The target is a Fur family ferric uptake transcriptional regulator from Taibaiella.

Target sequence: MKGEEDILQQHGLKNTKLRKAVLSVLIHAEKGLSHQDLSRALDVDFDRVTLFRTLHSFEDAGILHKIIDPNGTAKYAYSAADEADKDHCHAHFICLKCEEVFCLEDSFPLKDVKVPRGFKKNTLDVQVKGICKECNN

Starting nanobody, numbered sequentially like the target rather than by an antibody scheme: EVQLVESGGGLVQPGGSLRLSCTASGMIYGNYVMGWYRQAPGNQRELAATIARVGVTIYADSVKGRFTISRDKNTVYLQMNSLKPEDTAVYYCHLRQQRFTRPGDHYWGQGTQVTVSS

All structures and outcomes here are predictions of the interface, with no experiment behind them.

The first trial combined Q98S and R99G in CDR3, and underperformed the starting design in silico. Binder Q98 had hydrogen-bonded to the backbone of target L26 and A29, while R99 had made backbone bonds with target E30 and G32 and a salt bridge with E134. The variant could not be placed reliably, so the starting design remained the reference.

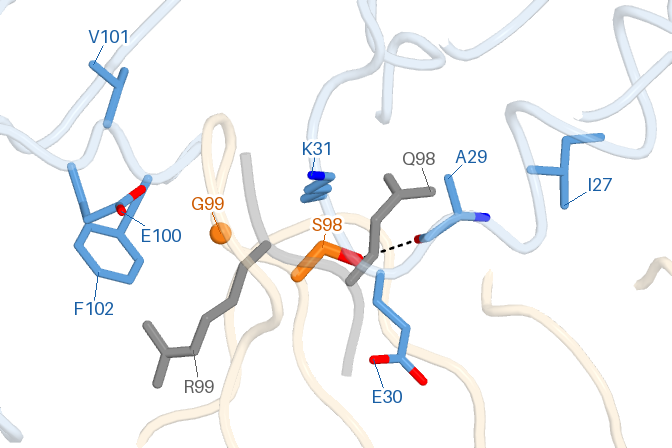
Q98S and R99G near target A29, E30 and E100, with old side chains in gray, new ones in orange and target residues in blue. Only one of the repeated predictions is pictured each time, with dashes for its possible hydrogen bonds; some don't hold up in repeat predictions, and the text doesn't count them.

In trial 2, G30E, Q98F and R99K were together predicted to be harmful. Lysine kept the charge at 99, but phenylalanine could not offer glutamine's side-chain hydrogen bonds, and glutamate added bulk where CDR1 grazed target A80. The pose was too uncertain to show which mattered.

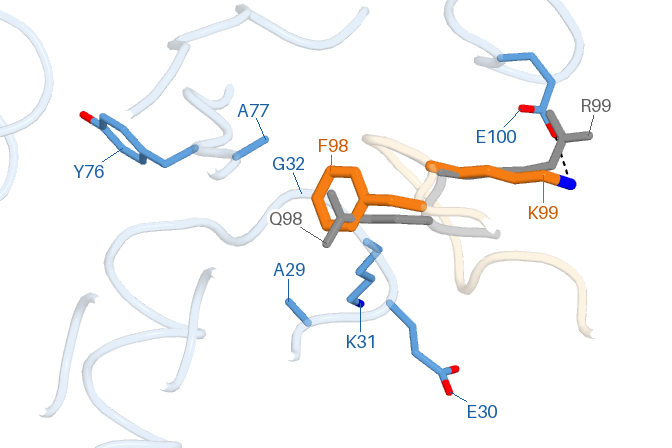
Q98F and R99K beside target A29, E30, K31 and E100.

Trial 3 introduced I28M, Y29W and R99S, and underperformed by a wide margin. In CDR1, I28 had made no consistent contact, whereas Y29 had rested against target F102. Tryptophan enlarged that ring and serine removed the charge facing target E134, though no dependable pose emerged.

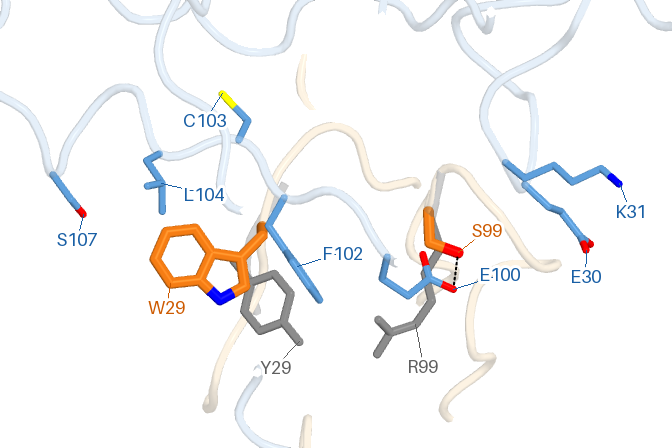
R99S and Y29W with target E30, E100 and F102.

A52M, Q98I and R99K, in trial 4, were predicted to be very harmful. In CDR2, A52 had just reached target I27. Methionine may have crowded that spot, and isoleucine at 98 had no polar group for the target backbone, but the new contacts could not be established.

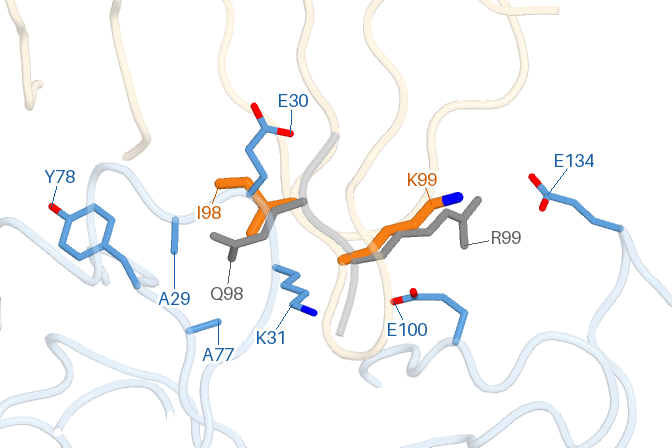
R99K and Q98I near target A29, E30, E100 and E134.

Trial 5 brought V54P, Q98R and R99G, and fell far below the reference in silico. Binder V54 had sat against a hydrophobic patch of target I7, I27 and Y78. Proline could have constrained CDR2, and arginine put a long, charged group at 98; without a credible pose, neither effect could be confirmed.

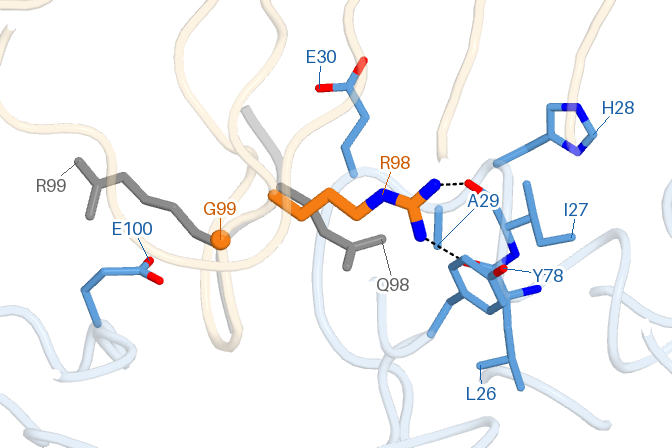
Q98R and R99G beside target L26, A29, E30 and E100.

Trial 6 paired V33M with Y59N and underperformed badly in silico. Binder V33 had only brushed target I27 and H28, and Y59 had skimmed target M1. Such marginal contacts did not explain why the variant lost a well-defined pose.

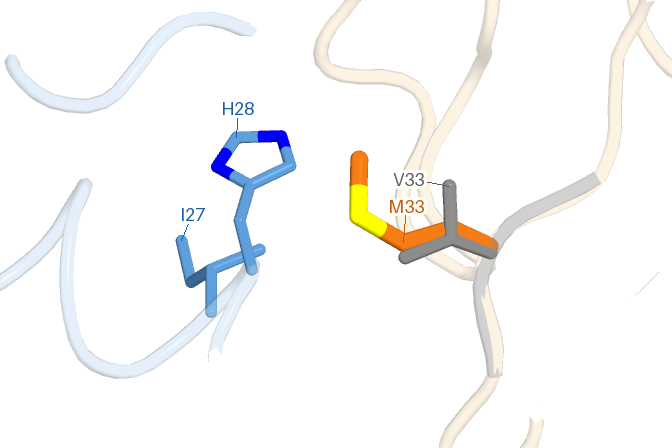
V33M near target I27 and H28, with the variant laid onto the reference pose.

For trial 7, the changes were N31I and R102N, and the prediction was strongly harmful. Binder N31 had hydrogen-bonded to the backbone of target I27, and R102 had formed a salt bridge with target E134. Neither replacement side chain could make the same interaction, which may be why the placement became uncertain.

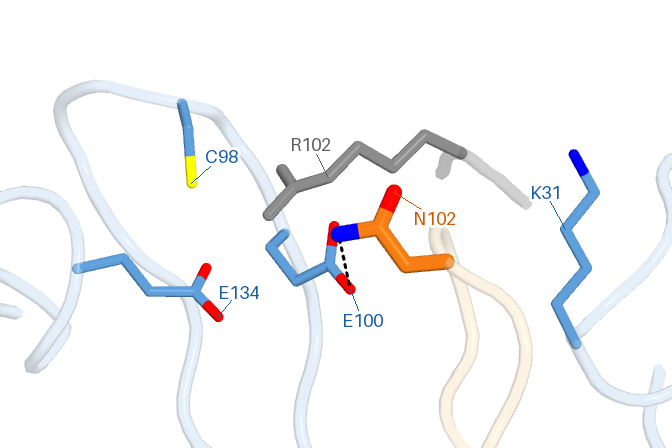
R102N with target K31, E100 and E134.

Trial 8 tested G30Q, G55D and R102K, which underperformed in silico. The glycines had lain at the edge of contact, G30 by target A80 and G55 by target M1 and K2. Lysine preserved the charge at 102, yet the pose was unreliable, perhaps because the loops needed glycine's small size or flexibility.

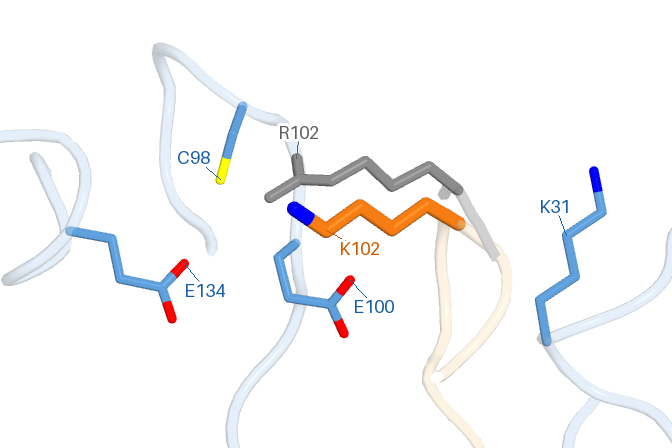
R102K with target K31, E100 and E134.

Trial 9 combined V33M and R99G, and outperformed the reference in silico. The longer methionine settled against target H28, which valine had hardly reached. G99 kept a backbone bond with target E30 but gave up the bond to G32, the contact with E100 and the E134 salt bridge, so arginine was evidently dispensable here. Both changes had appeared in poorer variants, and neither could be credited alone. The pair was carried forward in the new reference.

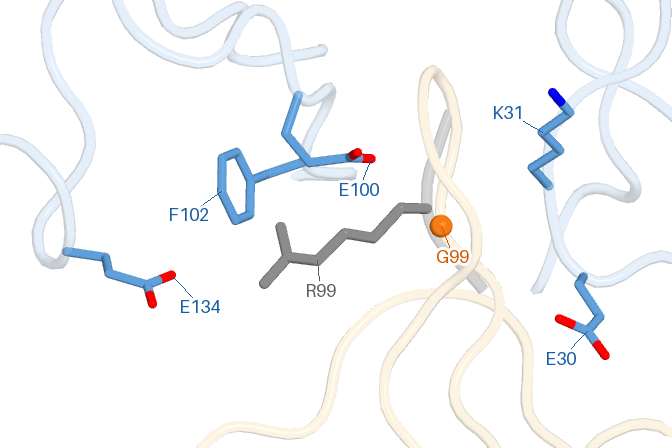
R99G near target E30, K31, E100 and E134.

In trial 10, R96Y, F100W and T101I were predicted to be very harmful. Binder R96 had hydrogen-bonded to the backbone of target H28 and A29, and T101 to target E99 and E100. Between these residues, F100 had nestled among target I67, K75, A77 and V101. Tryptophan may have been too large for that site, but the variant had no trustworthy pose to check.

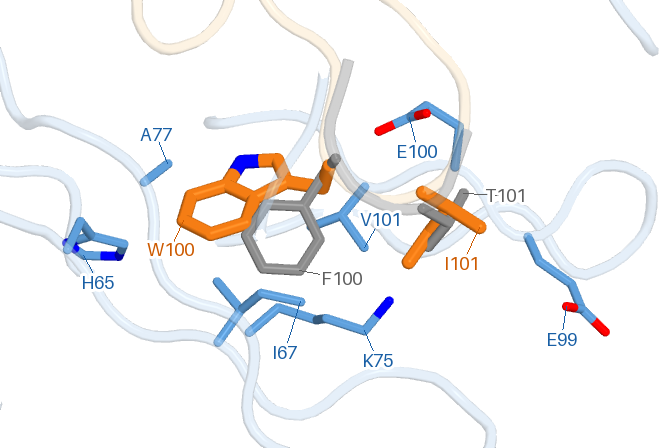
F100W and T101I with target H65, I67, K75, A77, E99, E100 and V101.

Q98S and T101L made up trial 11, which underperformed heavily in silico. The changes removed the glutamine that bonded to target L26 and A29 and the threonine hydroxyl beside target E99 and E100. The binding mode became uncertain, possibly because CDR3 lost both polar attachments with nothing to compensate.

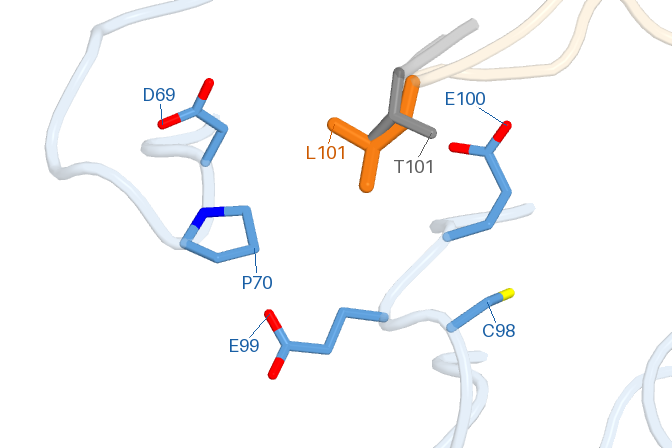
T101L beside target D69, P70, E99 and E100.

Trial 12 introduced V54G, I58K and T101L, and the set was predicted to be helpful. L101 traded threonine's side-chain hydrogen bonds for packing against target P70, E99 and E100, while keeping its backbone bond to E100. G54 gave up contact with target I7 and Y78 and made a backbone bond to D82, and K58 touched target H28 more lightly than isoleucine had.

Elsewhere, binder V56 reached target I7, G30 paired with the backbone of target C103, and the R53 backbone bonded to target Y78, although N31 lost its bond to target I27. This suggested that CDR1 and CDR2 had resettled, with no single change clearly responsible. All three changes entered the reference.

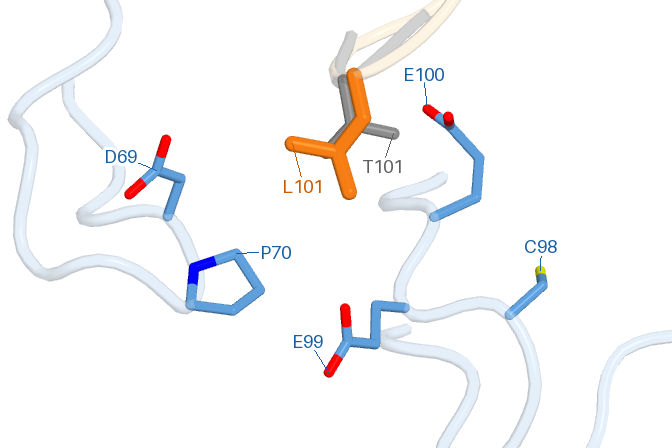
T101L with target D69, P70, E99 and E100.

With R53H and R96Y, trial 13 underperformed that reference by a large margin in silico. H53 stayed against target A80 and bonded to its backbone, but lost the salt bridge to E105 and the bond to Y78. Y96 remained against target E30, its hydrogen bond moving from the A29 backbone to that of E30, and binder L101 left target P70. Removing two positive charges beside acidic residues was a plausible cost.

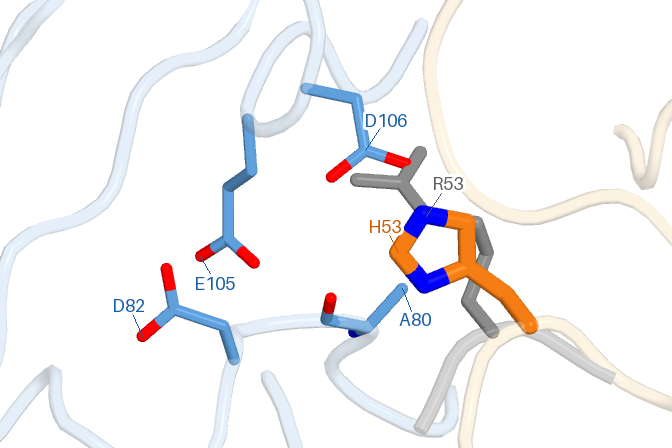
R53H near target A80, D82, E105 and D106.

Trial 14, with G30S, G54L and R96V, was predicted to be severely harmful. Both glycines had been bonding through their backbones, to target C103 and D82 respectively, and side chains might have disturbed that close approach. Valine could not reproduce the R96 hydrogen bond to target A29. No convincing pose remained to distinguish these effects.

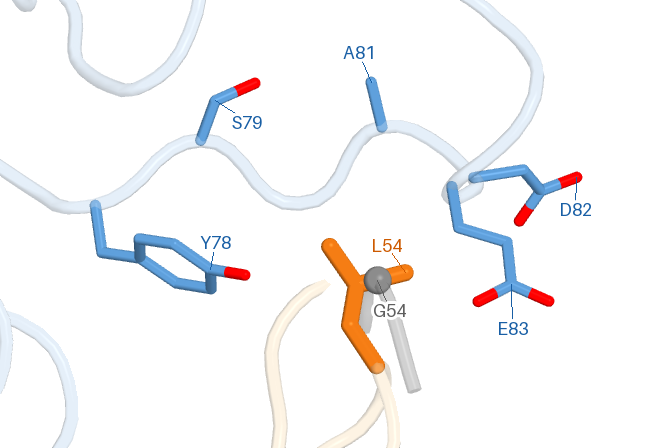
G54L beside target Y78, S79, A81 and D82.

Trial 15 changed R53F and L101R, and greatly underperformed in silico. Phenylalanine could not keep the salt bridge with target E105, and arginine replaced the leucine lying against target P70. Although target E99 and E100 were nearby, moving a positive charge there did not yield a reliable complex.

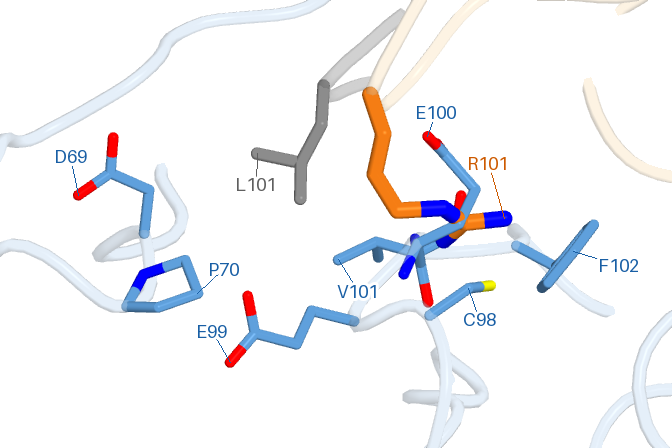
L101R near target P70, E99 and E100, with the variant laid onto the reference pose.

The prediction for trial 16, Y29F with R53Y, was strongly harmful. Lacking only a hydroxyl, F29 no longer held steady contact with target F102. Y53 spread over target A80, A81 and D82 and kept the backbone bond to Y78, but lost the E105 salt bridge. Binder F100 and L101 gained contact with target H65 and D69 respectively, while L101 left target P70. The backbone bonds from binder G30 to target C103 and from F100 to target E100 disappeared, suggesting that extra packing did not make up for lost hydrogen bonds and charge pairing.

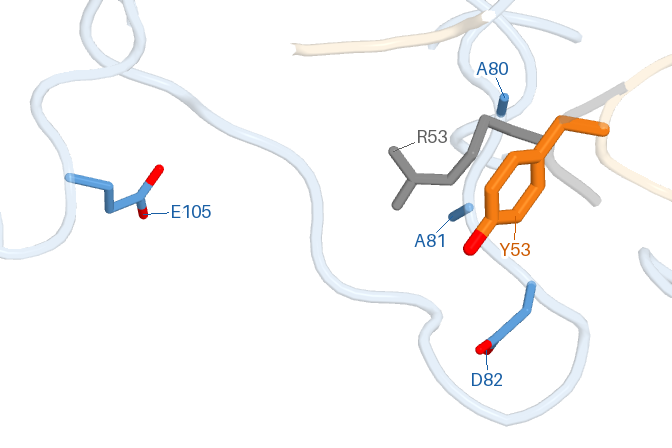
R53Y with target A80, A81, D82 and E105.

Trial 17 combined A52S, R53Y and R102F, and came out far below the reference in silico. S52 stayed at the fringe of target I27. Y53 hydrogen-bonded to target D106 but lost the links to Y78 and E105, and F102 kept only its backbone bond to target E100, without arginine's packing and salt bridge. Binder N31 gained a bond to the target A80 backbone, apparently too little to offset the lost charge pairs.

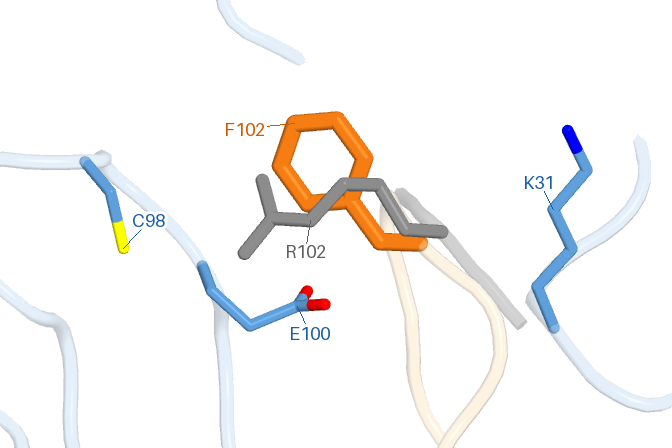
R102F beside target K31, C98 and E100.

In trial 18, I28F and Q98S outperformed the reference in silico. F28, like isoleucine, only grazed target E105. S98 lay against target E30 and gave up glutamine's hydrogen bonds to L26 and A29, but binder N31 now bonded to the backbone of target L26, I27 and A29. The smaller serine may have let N31 take over, although Q98S had accompanied losses in earlier backgrounds and was not isolated here. Binder R53 drew away from target A80, G99 lost its bond to target E30, and L101 left target E99. Both changes were kept.

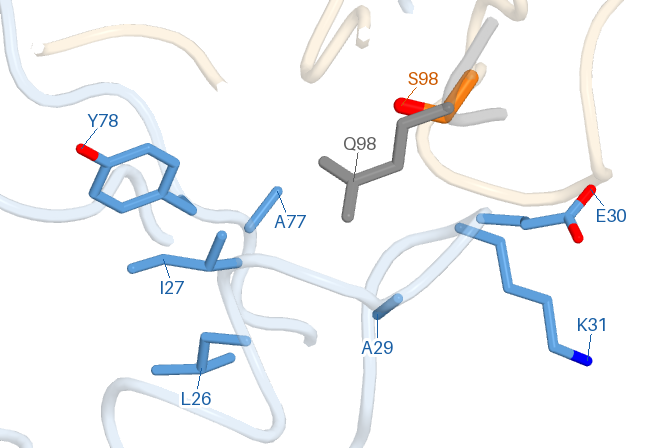
Q98S with target L26, I27, A29, E30 and K31.

That variant was the best of the run, carrying I28F, V33M, V54G, I58K, Q98S, R99G and T101L. It far outperformed the starting design in silico, although its predicted interface was only moderately confident.

Final sequence: EVQLVESGGGLVQPGGSLRLSCTASGMFYGNYMMGWYRQAPGNQRELAATIARGGVTKYADSVKGRFTISRDKNTVYLQMNSLKPEDTAVYYCHLRQSGFLRPGDHYWGQGTQVTVSS

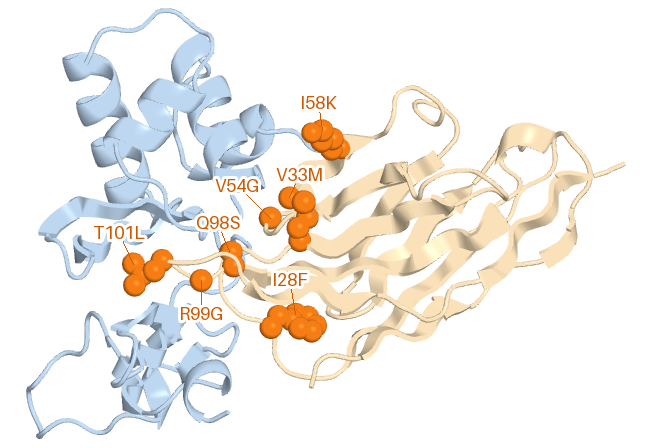
The whole final complex, with the target in pale blue, the binder in pale orange and side chains that differ from the start as orange spheres.

Taken together, the predictions favored a binder that hydrogen-bonded to the target's backbone and packed hydrophobic side chains alongside. Target L26 to E30 called for polar partners, supplied by binder N31 and R96, with M33 and V56 covering target H28, I27 and I7. The target strands around H65, I67, A77 and V101 accommodated phenylalanine at binder position 100, and leucine at 101 lay against target P70 while the CDR3 backbone bonded to target G32, E100 and V101. Tyrosine at 29 suited target F102, glycine at 30 and 54 went with close backbone contacts, and small residues served at 98 and 99 in the right context.

The predictions argued against replacing binder R53, R96 or R102, altering the rings at 29 and 100, or adding side chains at 30. Every variant that did so fared worse, though always with other changes present, and the salt bridges of R53 and R102 were not a feature of the final model. Combinations mattered throughout, since V33M, Q98S, R99G and T101L each appeared in poorer variants before being retained.